Engineer: The target is a LytTR family DNA-binding domain-containing protein: MKVEEKSGKLIVKKRNKIILVNLNEIVYIERTGTNSVINTFVEEIPINITLKELENLLSEDFVRVHRSFIVNKLLLKELNTLNENTYEAVFSEEKTALVNRKLINLIW

The starting binder is a nanobody: DVQLQESGGGLVQAGGSLRLSCAASGSIDSLYIMGWWRQAPGKEREFVARILRDGSTFLADSVKGRFTISIDSAENTLALQMNRLKPEDTAVYYCFAVNSQRYWGQGTQVTVSS

Analyst: All the structures and outcomes here are computed predictions, with no experimental check.

Engineer: Evaluate the effect of the binder swap Ile33→Leu on affinity for the target.

Analyst: Predicted affinity decreases. Ile33, in CDR1, rests against the target's Leu82 and Glu88, while the leucine variant has no reliable pose. Both side chains are hydrophobic, so shape probably matters. The starting design remains the parent sequence, the best so far.

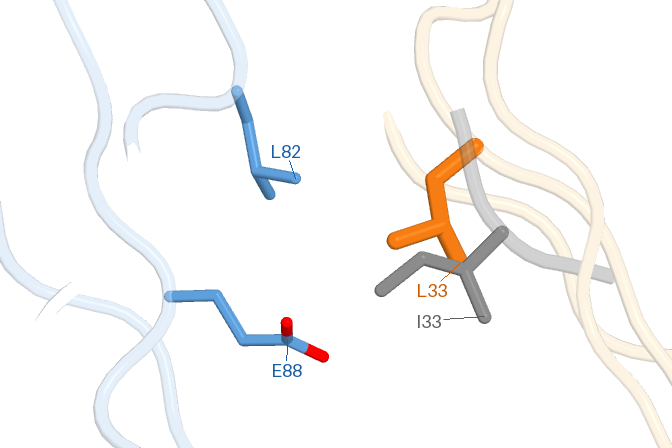
Ile33→Leu is shown with the old side chain gray, the new one orange, and target residues Leu82 and Glu88 blue. Here and below, any dashes link polar atoms that lie close in one sampled model; some don't hold up in repeat predictions, and the text doesn't count them.

Engineer: By your best estimate, does Phe58→His with Gln101→Asp strengthen, weaken or preserve binding?

Analyst: It strengthens it, by this estimate, and both swaps carry forward. In CDR3, Gln101 touches and hydrogen-bonds to the target's Arg67; aspartate forms a salt bridge instead. In CDR2, Phe58 packs against target Glu93, which histidine only grazes. Binder Ser100 also gains a hydrogen bond to target Thr86, and binder Arg102 gains packing against target Phe69. The charge pairing plausibly helps, though neither swap is isolated.

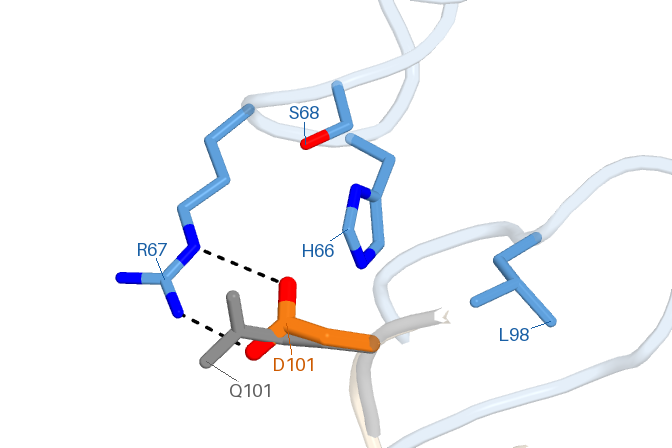
Gln101→Asp is shown with target His66, Arg67, Ser68 and Leu98.

Engineer: True or false: Tyr32→Phe with Arg102→Leu costs the binder some binding.

Analyst: True, and the predicted loss is large. Tyr32, in CDR1, lies against the target's Leu82 and Asn83. Arg102, in CDR3, forms a salt bridge with target Glu30, packs against Phe69 and hydrogen-bonds to Thr96. The variant cannot be placed confidently, perhaps because leucine lacks arginine's polar interactions, though the missing tyrosine hydroxyl could contribute.

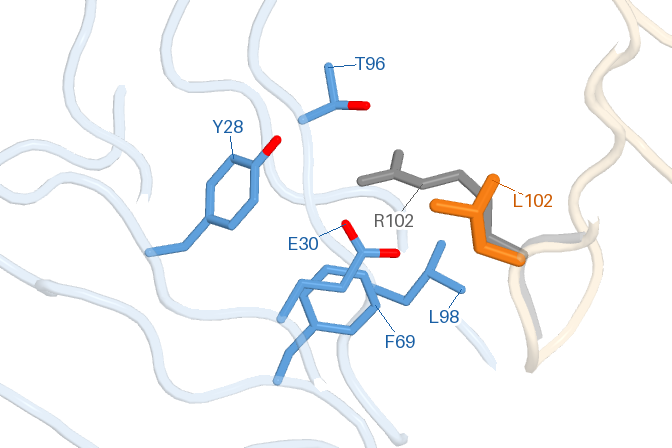
Arg102→Leu is overlaid on the parent's pose near target Glu30, Phe69 and Thr96.

Engineer: Predict the consequence of Arg50→Asn with His58→Arg for target engagement.

Analyst: Probably much weaker engagement. Both CDR2 residues meet the target's Glu93: Arg50 hydrogen-bonds to its backbone and His58 brushes it. No dependable pose emerges, which suggests the positive charge cannot simply move between these positions.

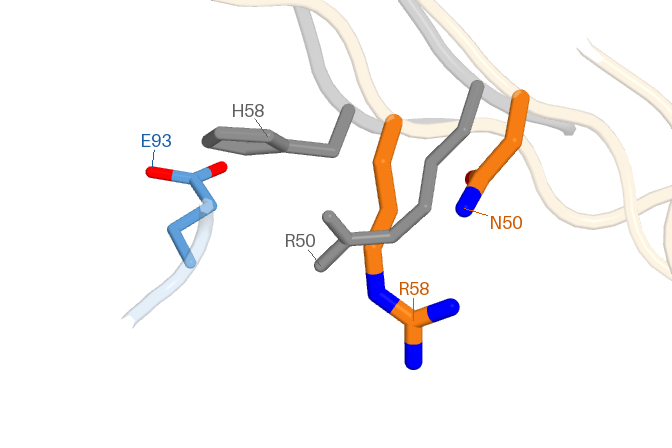
His58→Arg and Arg50→Asn are shown with target Glu93.

Engineer: Does the variant with Tyr32→Arg and Arg102→Trp bind more tightly than the parent sequence?

Analyst: No; predicted binding is far weaker, and the pose is uncertain. Tryptophan cannot replace the salt bridge to target Glu30, and arginine puts a charge where tyrosine meets the target's hydrophobic Leu82. Either could be responsible.

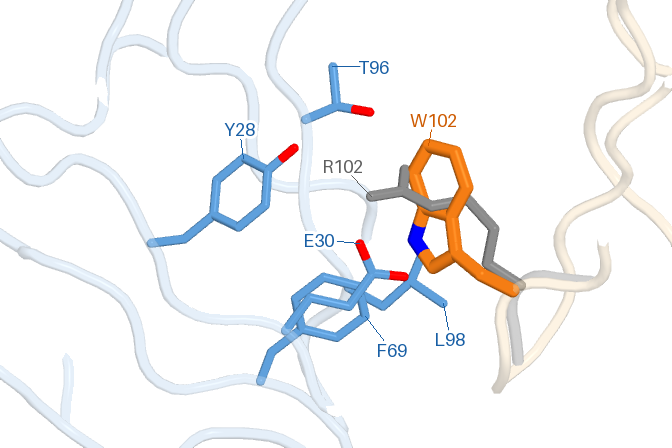
Arg102→Trp is overlaid on the parent's pose near target Tyr28, Glu30 and Phe69.

Engineer: How do Tyr32→Trp and Arg50→Leu together affect affinity?

Analyst: Computed affinity falls steeply, with no trustworthy pose. Tryptophan may be too bulky beside target Leu82 and Asn83, and leucine's side chain cannot hydrogen-bond to the backbone of target Glu93.

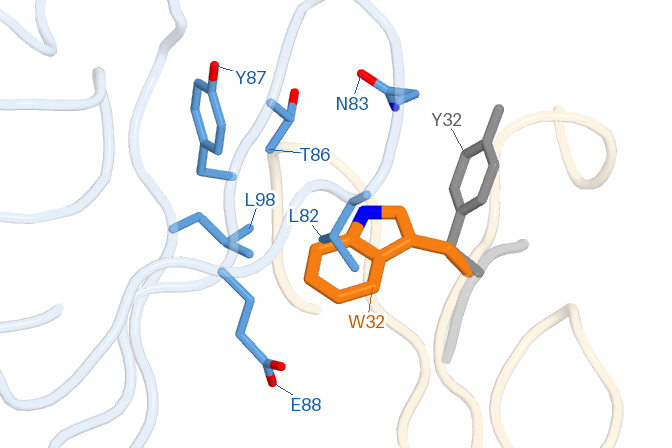
Tyr32→Trp is overlaid on the parent's pose near target Leu82, Asn83 and Glu88.

Engineer: What is your estimate for Tyr32→Val with Arg50→Pro?

Analyst: Binding weakens greatly, by this estimate, and the binder's placement is unresolved. Valine has less reach toward target Leu82 and Asn83, while proline gives up arginine's hydrogen-bond donors and may distort CDR2.

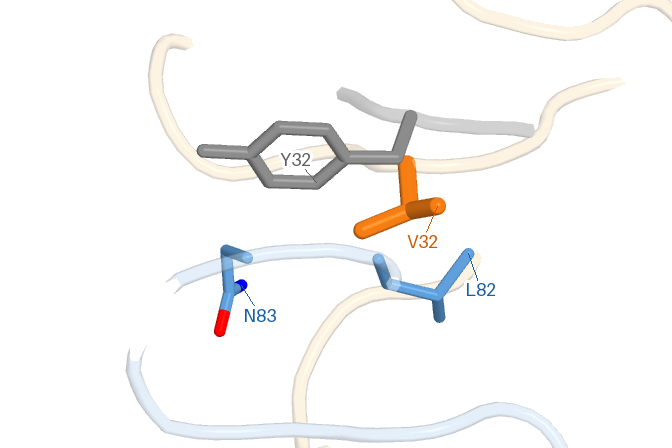
Tyr32→Val is overlaid on the parent's pose near target Leu82 and Asn83.

Engineer: True or false: Tyr32→Arg with Ile33→Val costs binding.

Analyst: True, a great deal in the prediction. Both original residues lean on target Leu82, and the variant finds no convincing pose. Adding a charge while shortening its neighbour probably undermines that hydrophobic contact.

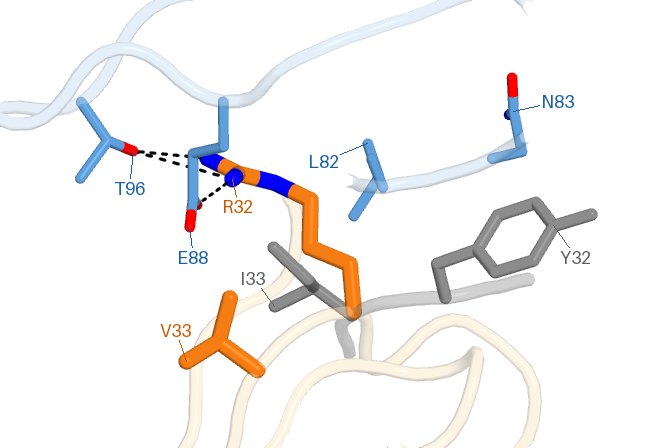
Tyr32→Arg and Ile33→Val are shown with target Leu82, Asn83, Glu88 and Thr96.

Engineer: Predict what Ser100→Asp with Arg102→Phe does to engagement.

Analyst: Probably far weaker engagement. In the parent sequence, Ser100 of CDR3 hydrogen-bonds to target Thr86 and, through its own backbone, to target His66. The variant has no reliable pose to inspect, but phenylalanine cannot reproduce arginine's polar links to target Glu30 and Thr96. This step cannot separate the two swaps.

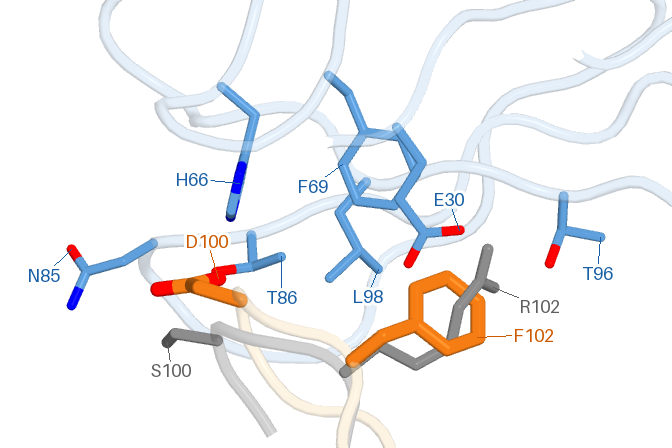
Arg102→Phe and Ser100→Asp are overlaid on the parent's pose near target Glu30, His66, Thr86 and Thr96.

Engineer: Does His58→Arg with Val98→Lys give tighter binding than the parent sequence?

Analyst: No; modelled binding is much weaker, with the pose in doubt. Val98, in CDR3, sits against target Leu98, a hydrophobic partner that probably suits lysine poorly. Arginine replacing the light contact with target Glu93 may also hurt.

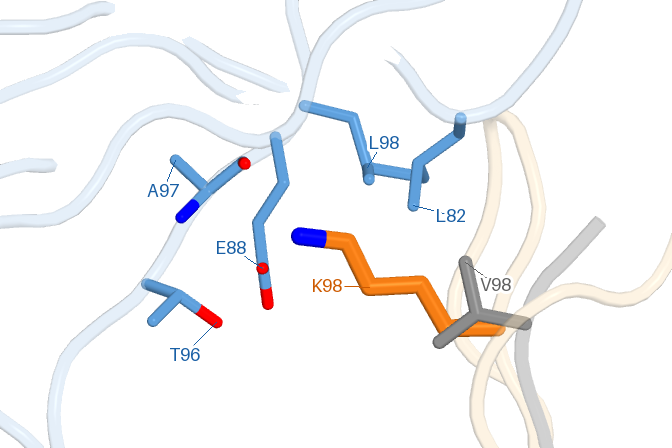
Val98→Lys is overlaid on the parent's pose near target Leu82, Thr96 and Leu98.

Engineer: Evaluate the effect of Asn99→Lys with Ser100→Asp.

Analyst: Predicted affinity increases, and both CDR3 swaps join the parent sequence. Asp100 keeps the backbone hydrogen bond to target His66 and trades the bond to Thr86 for a salt bridge with Arg67. Binder Asp101 gains packing against target His66 and Arg67, plus a hydrogen bond to Ser68. Lys99, like the asparagine, only skims target Asn83 and Thr86, and it no longer reaches Leu82. Extra negative charge near target Arg67 looks favorable, but the credit may be shared.

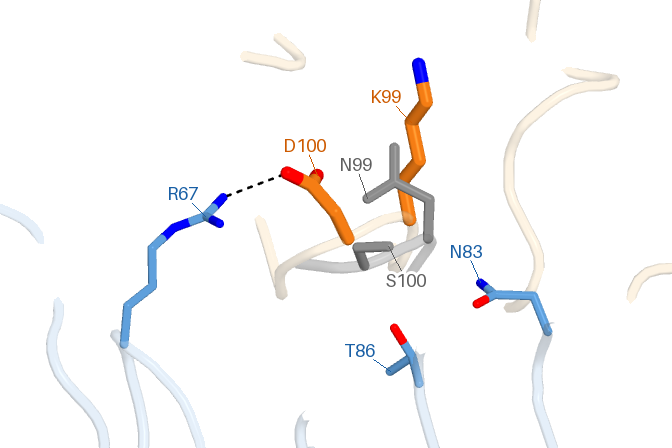
Ser100→Asp and Asn99→Lys are shown with target Arg67, Asn83 and Thr86.

Engineer: Does Val98→Asp with Arg102→Asn strengthen, weaken or preserve binding?

Analyst: It weakens it sharply, by this estimate, leaving no credible pose. Aspartate brings a charge to the contact with target Leu98. Asparagine is neutral and probably too short for arginine's network, which now includes a hydrogen bond to target Tyr28.

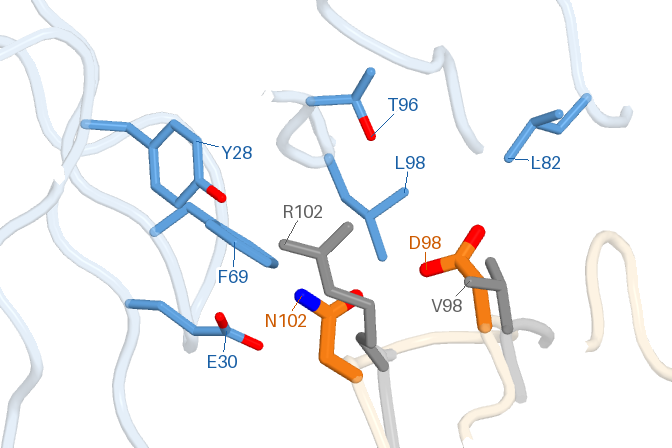
Arg102→Asn and Val98→Asp are overlaid on the parent's pose near target Tyr28, Glu30 and Leu98.

Engineer: True or false: His58→Tyr costs binding.

Analyst: False; it gains predicted binding, and the swap is kept. Histidine by now packs against target Glu93, while tyrosine covers both Glu93 and Glu94. Binder Arg50 also regains the salt bridge to target Glu93 seen in the starting design. The larger ring probably seats CDR2 better against this loop.

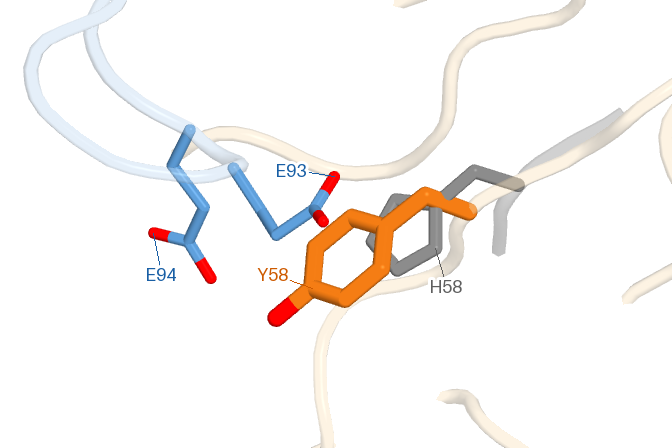
His58→Tyr is shown with target Glu93 and Glu94.

Engineer: Predict the consequence of Lys99→Thr.

Analyst: Probably much weaker engagement. Either side chain only grazes target Asn83 and Thr86, although binder Ile33 loses its packing against target Glu88. The contacts do not explain so large a drop.

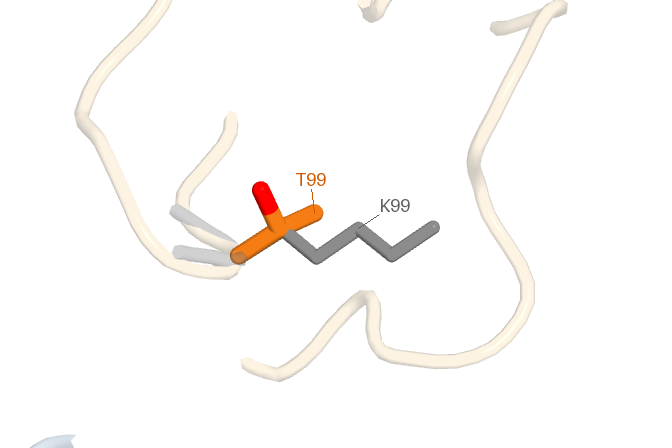
Lys99→Thr is shown with no target residue near enough to draw.

Engineer: Does Arg102→Phe alone give tighter binding than the parent sequence?

Analyst: No; expected binding is far weaker, with no settled pose. Here the loss belongs to position 102. A ring might still meet target Phe69, but it cannot supply the salt bridge to Glu30 or the hydrogen bonds to Tyr28 and Thr96.

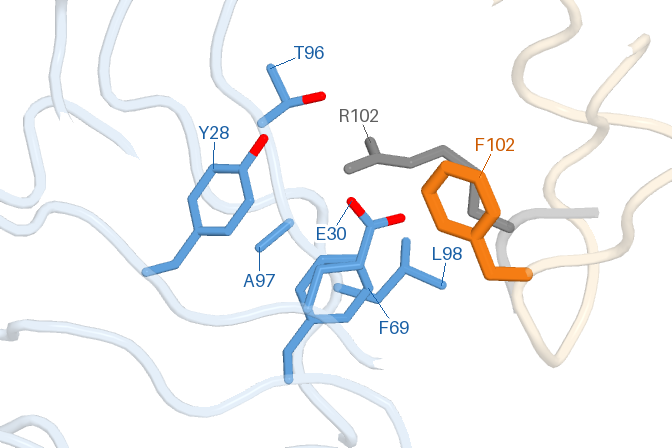
Arg102→Phe is shown with target Tyr28, Glu30, Phe69 and Thr96.

Engineer: Evaluate Ile33→Pro with Tyr58→Glu.

Analyst: Predicted affinity decreases greatly. Proline keeps contact with target Leu82 but loses Glu88. Glutamate makes no lasting contact, plausibly repelled by target Glu93 and Glu94. The interface also shifts: binder Tyr32 exchanges its packing for a backbone hydrogen bond to target Asn83, and binder Arg50 gains a salt bridge to target Glu88. Either swap could drive the loss.

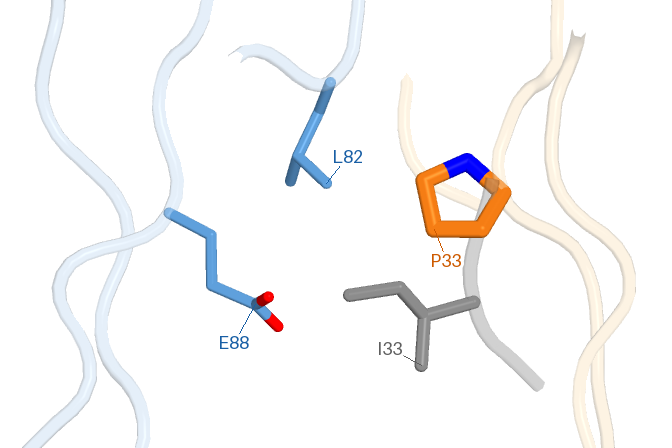
Ile33→Pro is shown with target Leu82 and Glu88.

Engineer: What is your best estimate for Arg102→Thr with Tyr103→Asp?

Analyst: Binding is expected to weaken severely, and no clear pose emerges. Tyr103, in CDR3, only brushes target Arg67. Threonine's inability to form the bridge to target Glu30 is a plausible cause, though the aspartate may contribute.

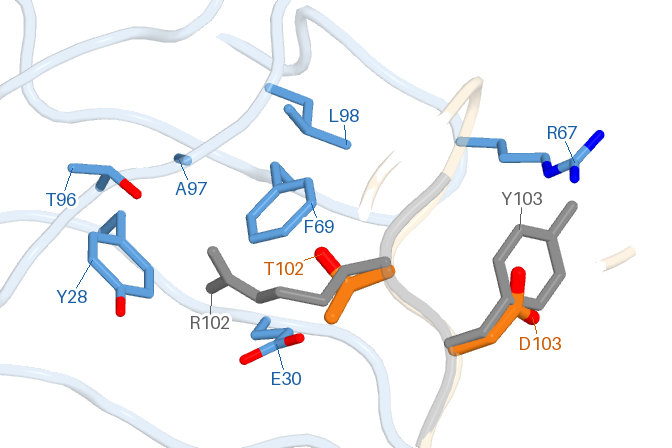
Arg102→Thr and Tyr103→Asp are overlaid on the parent's pose near target Glu30, Arg67 and Thr96.

Engineer: True or false: Arg102→Ile costs binding.

Analyst: True; the computed loss is large, and the pose is unreliable. Isoleucine offers no charge for target Glu30 and no side-chain hydrogen bonds for Tyr28 or Thr96. Hydrophobic bulk apparently cannot compensate.

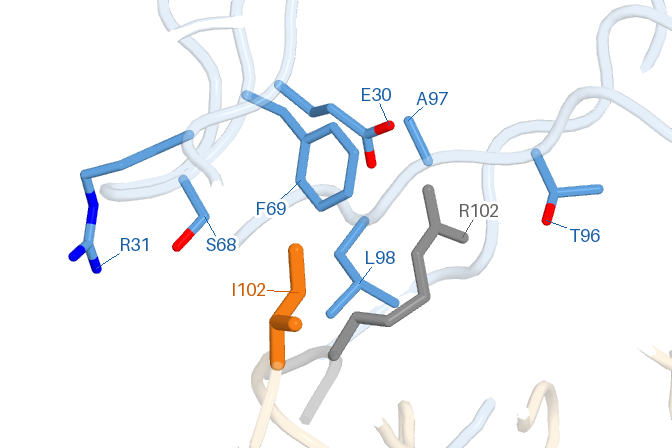
Arg102→Ile is shown with target Glu30, Phe69 and Thr96.

Engineer: Which design is best overall?

Analyst: The one carrying Phe58→Tyr, Asn99→Lys, Ser100→Asp and Gln101→Asp, which has a confidently modelled interface and is predicted to bind far better than the start: DVQLQESGGGLVQAGGSLRLSCAASGSIDSLYIMGWWRQAPGKEREFVARILRDGSTYLADSVKGRFTISIDSAENTLALQMNRLKPEDTAVYYCFAVKDDRYWGQGTQVTVSS

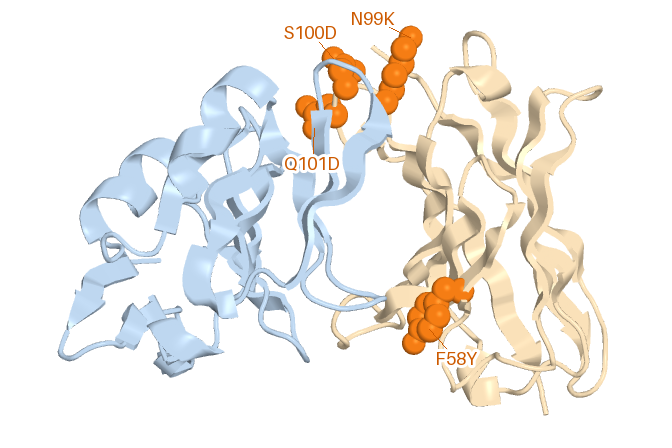
The final complex is shown with the target pale blue, the binder pale orange and the changed side chains as orange spheres.

Engineer: What does this target want from a binder?

Analyst: The predictions favor a CDR3 with complementary charges. Binder Arg102 engages the target's strand residues Tyr28, Glu30, Phe69 and Thr96. Binder Asp100 and Asp101 pair with target Arg67, and Asp101 also with target Arg31. Lysine is favored over threonine at binder position 99, for unclear reasons.

They also favor close packing: binder Tyr32 and Ile33 against target Leu82, and binder Val98 against target Leu98. The target's acidic Glu93 and Glu94 loop suits binder Tyr58 with Arg50 alongside. In the final framework, Arg45 forms salt bridges with target Glu30 and Glu44, while binder Trp37 and Phe47 add packing and Trp104 a hydrogen bond.

The predictions argue most clearly against replacing binder Arg102 with a neutral residue, and even leucine is disfavored at position 33. Charges at binder positions 58 and 98, and changes to Tyr32 or Arg50, also look worth avoiding, though that evidence comes only from paired swaps.